Engineer: An arginine on a strand of Halolamina deoxyuridine 5'-triphosphate nucleotidohydrolase pairs with two acidic side chains of our starting nanobody.

The target is: MFRSGAEVAAAVDGADDDVVQPNGVDLTLDAVFEQTSPGYVGRDGKSVGERSEIAPHGDDPPIYRLEPGDYVVRYGERLAVPEDSVGFVLPRSTLLRNTCSLDTAVWDAGYEGRGEGLLQVGRAIEIEQGARIGQFVLADAEHEGTYDGEYQGEN

The nanobody, numbered sequentially rather than by antibody convention, is: QVQLVESGGGLAKPGGSLRLSCVATGTIVSENIVGWYRQAPGKDRELVAEIFSLGRIKYADSVKGRFTISRDDAKNAVYLQMSDLKSEDTAVYYCNIDVLQEDSDEGQYRTYWGQGTRVTVSS

A model of the two together, with the target as the first chain:
């Protein structure tokens, strides 16, 4: 069962009423990165390639002018996935209708922090910093543990 | 190990000023997102100000024009200069830093928090 927008809003730091949807909360574009060296994914180890932050144009508001390509984006919001849920970020339909996609990994129960996604740009686009690009949703989940990365209970 | 040590809180009168300081060890302030949050009694924590590695600064609307965030790369420190203080600025102020977790499966940030410094604004 997907959570209500009000329940999802409780999991997002400082969510205003205007970003709350029936079953989710809109997330904003904070930063854009491009990968500048290869990564590695092995059976027992991994590394993410080096990356460079792309500077936006202007400052009222700052705007990203993105050519077709693949980018890592950072969302502007801190998220807290409840212990009984898993999280997903899905693209806002405006991105899809402008031939962009926004991909996510599963956000495990108990995760708290900022997150990143993959933005694939099919045709050149301008996106303001702070524009809503995705929707965060929570689904009920049965699981045997919580987030087990570098996670600490220092909330 | 990342540690954040805050100082500079205390009692102020309306219209007064305070300067908060946060010194980081175990990470580099200029390479990460650093900021100040606050939590008043009975309320959720809220963003006050952030500074990013490229020097971009973000303020909450409620403090814009009154508060200034800055950093000193040589001292590995972040500051919050608070001016024109109001009673609604009364809160515990927390320094934080978001550090990208390169080895995490999720490739996400971990937030480290200081212990907080109390600011009280009253006549």
């Amino acid at each position: 069962m997907f959570r209500s927008g009000a329940e999802v809003a409780a999991a997002v730091d400082g969510a205003d009423d205007d970003v709350v949807q029936p079953n989710g909360v809109d997330l904003t574009l904070d930063a854009v990165f491009e990968q500048t060296s290869p990564g590695y994914v092995g059976r027992d180890g991994k590394s993410v390639g080096e990356r460079s932050e792309i500077a936006p144009h202007g400052d009222d508001p700052p705007i990203y002018r993105l050519e077709p390509g693949d980018y890592v984006v950072r969302y502007g919001e801190r998220l807290a996935v409840p212990e009984d849920s898993v999280g997903f970020v899905l693209p806002r339909s405006t991105l899809l209708r402008n031939t962009c996609s926004l991909d996510t990994a599963v956000w495990d129960a108990g995760y708290e922090g900022r997150g990143e996604g993959l933005l694939q740009v099919g045709r050149a686009i301008e996106i303001e910093q702070g524009a809503r690009i995705g929707q965060f949703v929570l689904a009920d989940a049965e699981h045997e543990g919580t987030y087990d990365g570098e996670y600490q209970g220092e909330n | 190990q990342v540690q954040l040590v805050e100082s500079g809180g205390g009692l102020a009168k309306p219209g007064g000023s305070l300067r908060l300081s946060c010194v980081a060890t175990g990470t580099i302030v200029s390479e990460n997102i650093v900021g100040w949050y606050r939590q008043a009694p009975g309320k959720d924590r809220e963003l006050v100000a952030e500074i990013f590695s490229l020097g971009r600064i973000k303020y909450a609307d409620s403090v814009k024009g009154r508060f200034t965030i800055s950093r000193d790369d040589a001292k590995n420190a972040v500051y919050l200069q608070m001016s024109d203080l109001k009673s609604e600025d009364t809160a515990v102020y927390y320094c934080n830093i978001d550090v990208l977790q390169e080895d995490s499966d999720e490739g996400q940030y971990r937030t480290y928090w200081g212990q907080g410094t109390r600011v009280t604004v009253s006549s």

Analyst: That is target R114, met by binder E50 and D98. Every structure here is modeled, so read each effect on binding as a prediction rather than a measurement. Each variant is compared with the template, the best design so far.

Engineer: What does L100E do in CDR3?

Analyst: The predicted effect is negative. The leucine only grazes target R51 and E116, and the glutamate variant has no reliable pose. Repulsion from target E116 is possible, but the contacts don't establish it.

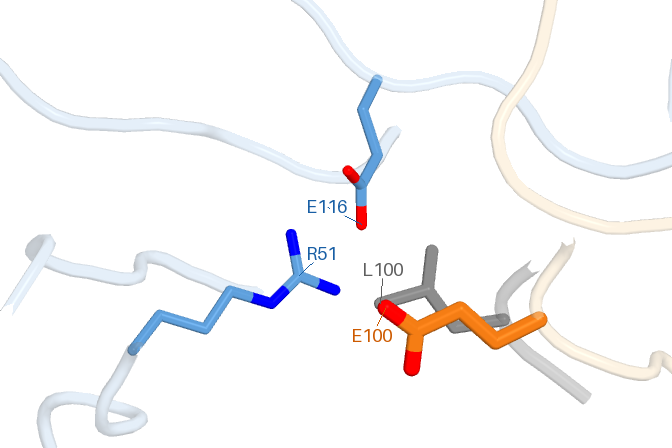
L100E, with the old side chain gray, the new one orange, and target R51 and E116 blue. These views use one predicted model apiece and draw its polar contacts as dashes; only those that persist from model to model count as bonds in the text.

Engineer: And Y109R, in the same loop?

Analyst: It also has a negative predicted effect. The tyrosine hydrogen-bonds to target R51, R74 and E116 and lies against R74, R114 and E116. With arginine, the binder cannot be placed confidently. An aromatic ring with a hydroxyl probably suits this arginine-rich patch better.

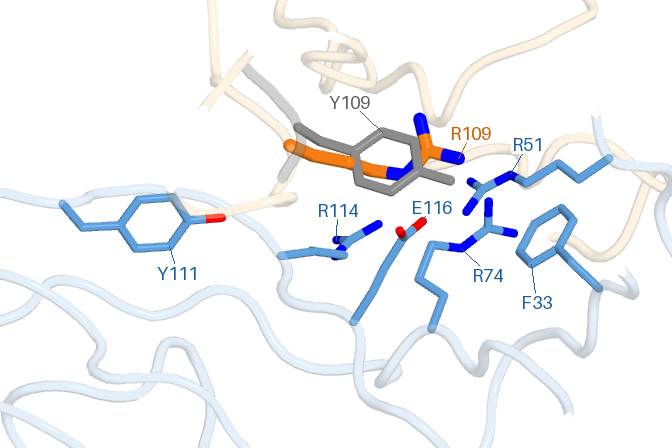
Y109R amid target R51, R74, R114 and E116.

Engineer: What about L54N/E102T, in CDR2 and CDR3?

Analyst: The predicted effect is strongly positive, and this becomes the template. Binder L54 rests on target E53, which the asparagine only brushes. Binder position 102 goes from grazing target V48 to a backbone hydrogen bond with it.

The pose also shifts. Binder T111 gains packing and a backbone bond with target E112, and binder W113 hydrogen-bonds to that glutamate too, while binder Y109 loses its bond to target E116. Neither replacement can be credited alone.

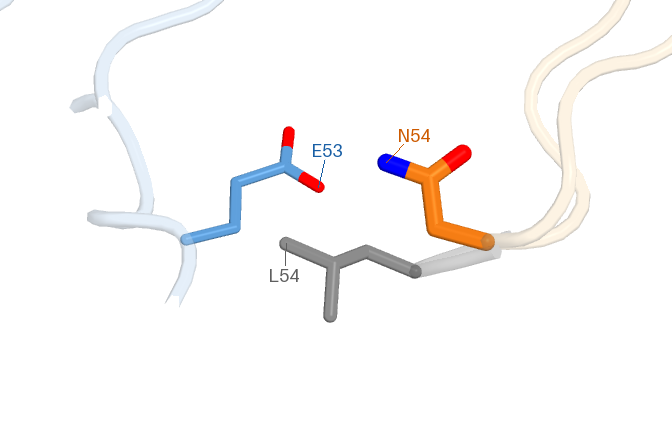
L54N beside target E53.

Engineer: How does I33W fare in CDR1?

Analyst: Its predicted effect is strongly negative. The isoleucine sits against target R74 and R114, while tryptophan yields no dependable pose. The large indole may simply not fit there.

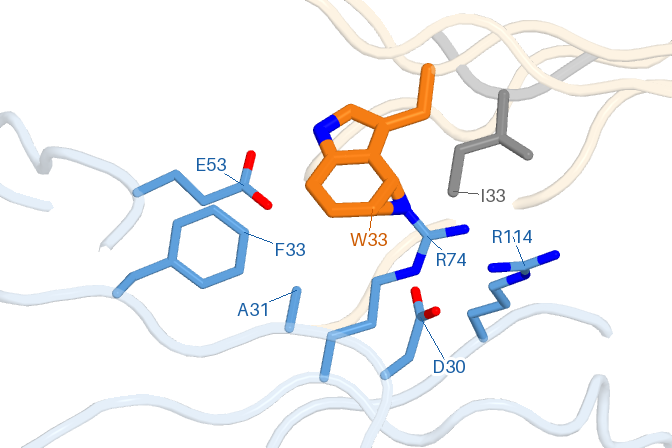
I33W near target F33, R74 and R114.

Engineer: What happens with Q108G in CDR3?

Analyst: A positive effect is predicted, so the glycine joins the template. Both residues only skim target Y111, R114 and E116, but neighboring binder G107 gains a backbone hydrogen bond with target E116. Removing the side chain may let the loop settle against that strand.

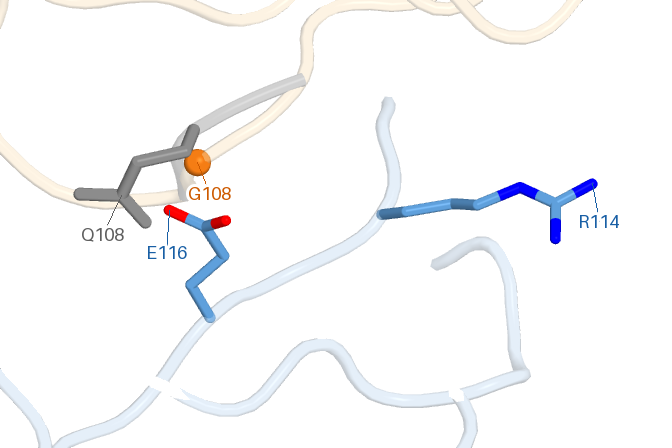
Q108G with target R114 and E116.

Engineer: And Y109I?

Analyst: The predicted effect is negative, by a large margin. In this template, the tyrosine hydrogen-bonds to target R51 and R74, retains its packing, and makes backbone bonds with target Y111 and R114. Isoleucine leaves the pose uncertain. Like arginine, it lacks the ring and hydroxyl, suggesting that hydrophobic bulk is no substitute either.

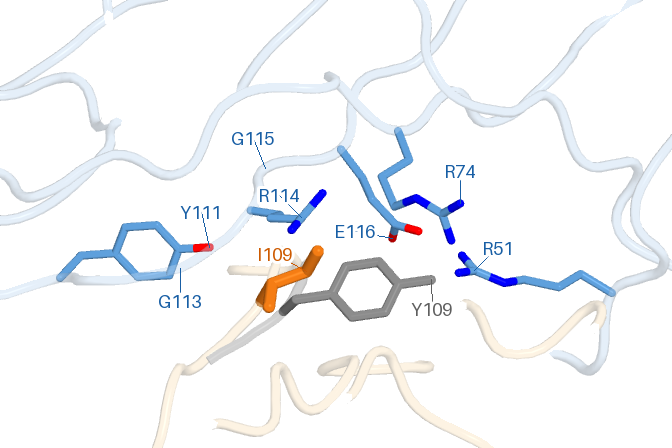
Y109I overlaid on the earlier design's pose, among target R51, R74, Y111, R114 and E116.

Engineer: What comes of E106I in CDR3?

Analyst: The predicted effect is neutral, and the template stays. The glutamate has no consistent partner here. Isoleucine leans on target Y111, and binder W113 gains contact with target R78, but the added packing brings no clear benefit.

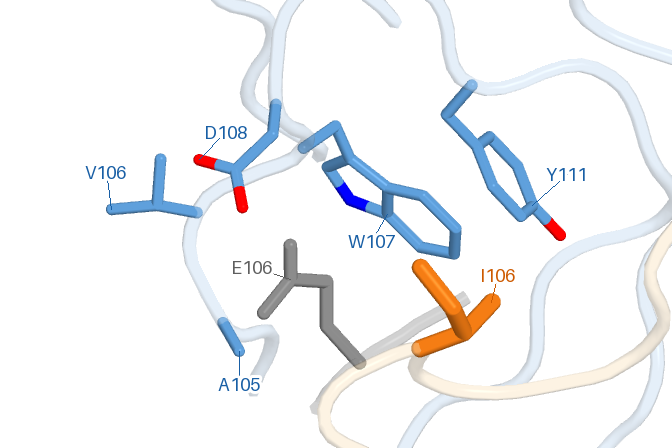
E106I near target W107, D108 and Y111.

Engineer: How about G107P, next door?

Analyst: Here the predicted effect is positive, and the replacement is carried forward. Proline keeps the glycine's backbone bond with target E116 and adds packing against target W107 and Y111. Its ring suits aromatic surfaces and may also steady the loop.

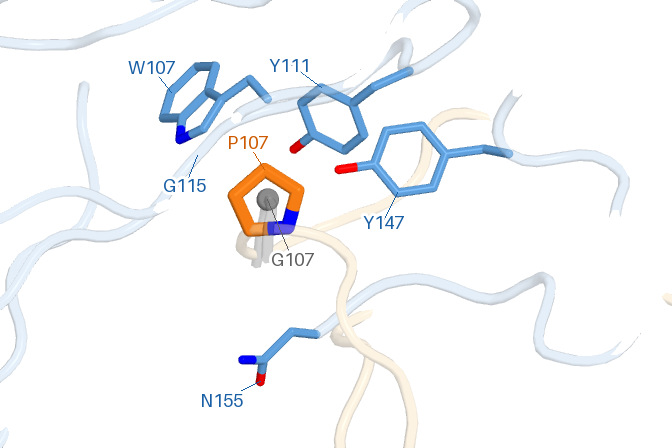
G107P beside target W107 and Y111.

Engineer: What does L100F do?

Analyst: Its predicted effect is negligible, so leucine stays. Leucine now rests against target R51, and phenylalanine reaches target V48 as well. However, packing is lost between binder T102 and target V48, and between binder Y109 and target R114. The changes may cancel.

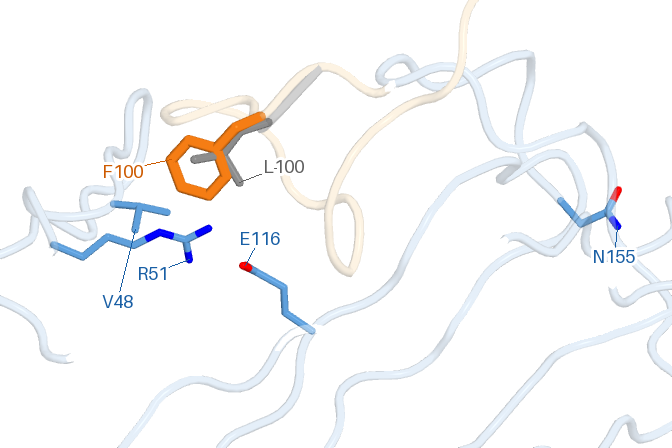
L100F with target V48, R51 and E116.

Engineer: And E50W/E106Q, in CDR2 and CDR3?

Analyst: That pair has a strongly negative predicted effect. Tryptophan trades the salt bridge to target R114 for packing across target D13, G14, E77, R78 and R114. Binder Y37 switches from target R78 to D13, and binder F52 from target R74 to D30. The glutamine keeps the contact binder E106 now has with target Y111 and hydrogen-bonds to target D108. The lost salt bridge is a plausible cause, though neither replacement is isolated.

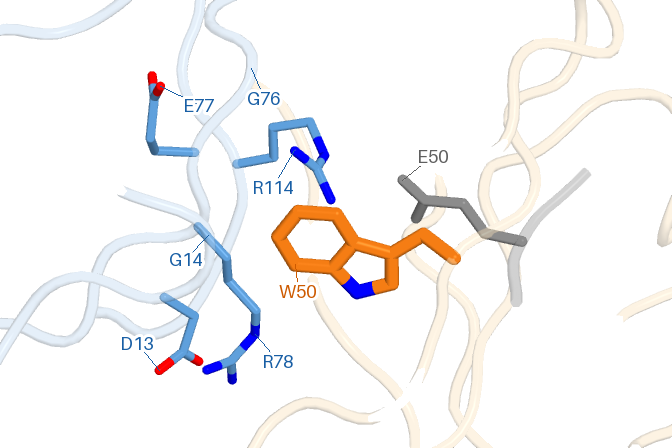
E50W among target D13, E77, R78 and R114.

Engineer: What about F52E/E106N, in the same two loops?

Analyst: The effect is predicted to be negative. Binder F52 lies against target R74. Glutamate forms a salt bridge there, but also approaches the acidic target D30 and E53. Binder position 106 keeps touching target Y111, while binder T102 loses its packing with target V48. Repulsion may outweigh the new bridge, but the two replacements cannot be separated.

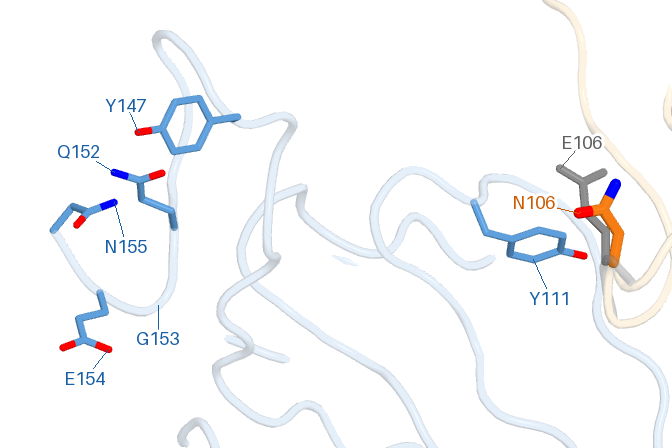
E106N near target Y111, Y147 and N155.

Engineer: How does R56Y fare in CDR2?

Analyst: It has a negative predicted effect. The arginine forms a salt bridge with target D30, despite sitting near target R74, whereas tyrosine finds no lasting contact. The bridge seems worth the nearby like charge.

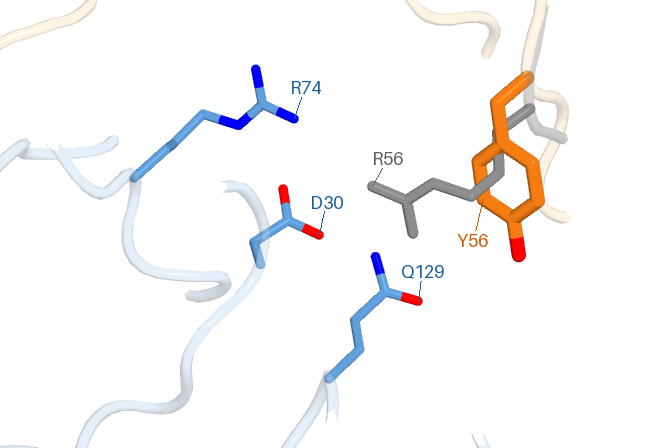
R56Y with target D30, R74 and Q129.

Engineer: And Q101Y in CDR3?

Analyst: The predicted effect is essentially nil, leaving the template unchanged. Glutamine hardly reaches target V48, and tyrosine has no stable partner. Binder I33, L100 and T102 lose packing with target R114, R51 and V48, respectively. The contacts don't explain why that costs so little.

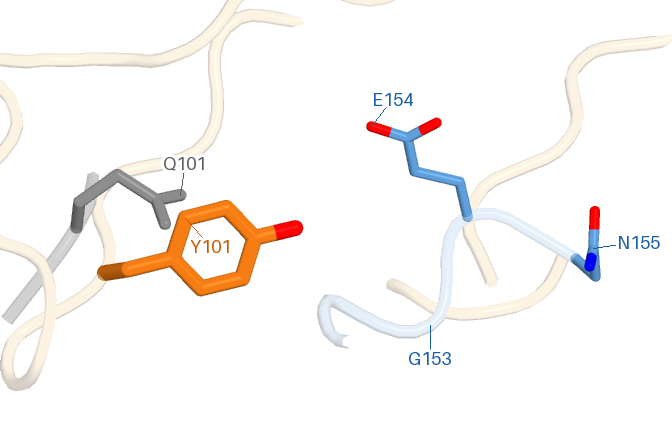
Q101Y with target G153, E154 and N155.

Engineer: What follows from T111D, also in CDR3?

Analyst: A negative effect is predicted. Threonine hydrogen-bonds to target R78 and pairs backbones with target E112. Aspartate keeps that pairing and forms a salt bridge with target R78, but puts its charge beside target E112, which loses its bond to binder W113. A neutral side chain probably fits better between these opposite charges.

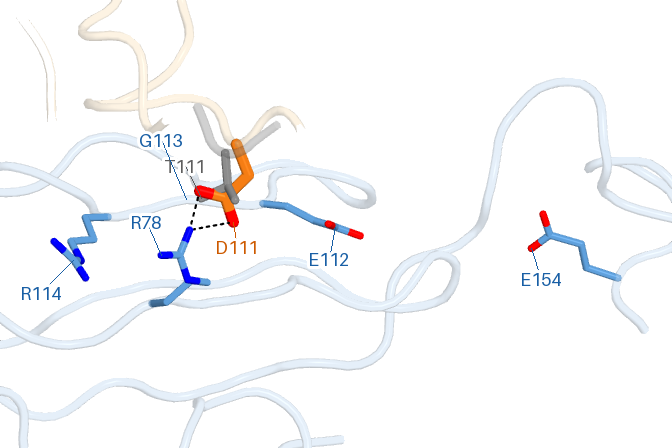
T111D near target R78, E112 and G113.

Engineer: What does G108H do?

Analyst: Its predicted effect is negative. Where glycine makes only glancing contact, histidine presses on target Y111 and G115. Binder W113 gains packing with target E112, but binder T102, E106 and P107 lose theirs with target V48, Y111 and W107, respectively. As with glutamine, a side chain here may hinder the loop's fit.

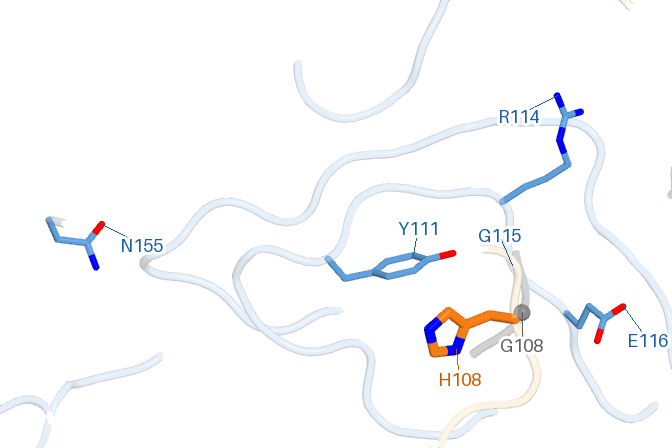
G108H beside target Y111, G115 and E116.

Engineer: Which design comes out best overall?

Analyst: The one carrying L54N/E102T/G107P/Q108G. Its predicted binding is far better than the start's, with a confidently modeled interface in which binder N54 now hydrogen-bonds to target E53.

Its sequence is: QVQLVESGGGLAKPGGSLRLSCVATGTIVSENIVGWYRQAPGKDRELVAEIFSNGRIKYADSVKGRFTISRDDAKNAVYLQMSDLKSEDTAVYYCNIDVLQTDSDEPGYRTYWGQGTRVTVSS

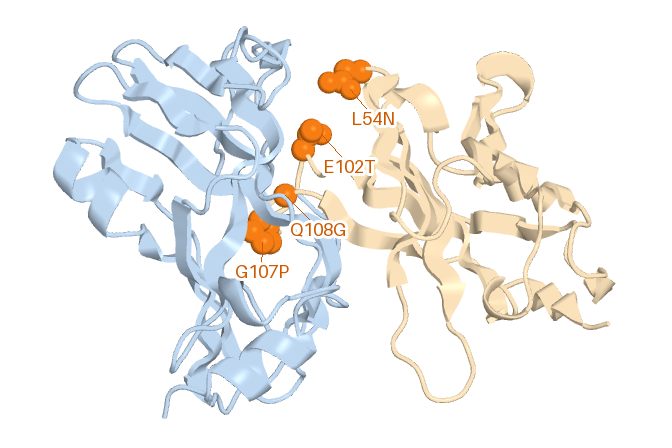
The final complex, with the target pale blue, the binder pale orange, and side chains that differ from the start as orange spheres.

Engineer: So what does this target want from a binder?

Analyst: The predictions favor a CDR3 whose backbone bonds to target V48, E116, R114 and E112, through binder T102, P107, Y109 and T111. They prefer proline at binder position 107 against the target's aromatics, glycine at 108, tyrosine at 109 among the arginines, and neutral threonine at 111. Around that loop, the favored design keeps binder E50 and D98 on target R114, binder R56 on target D30, and binder I33 and F52 against target R74.

They argue against bulk at binder positions 33 and 108 and, more tentatively, 50. They also disfavor new acids near the target's own, even where a salt bridge comes with them.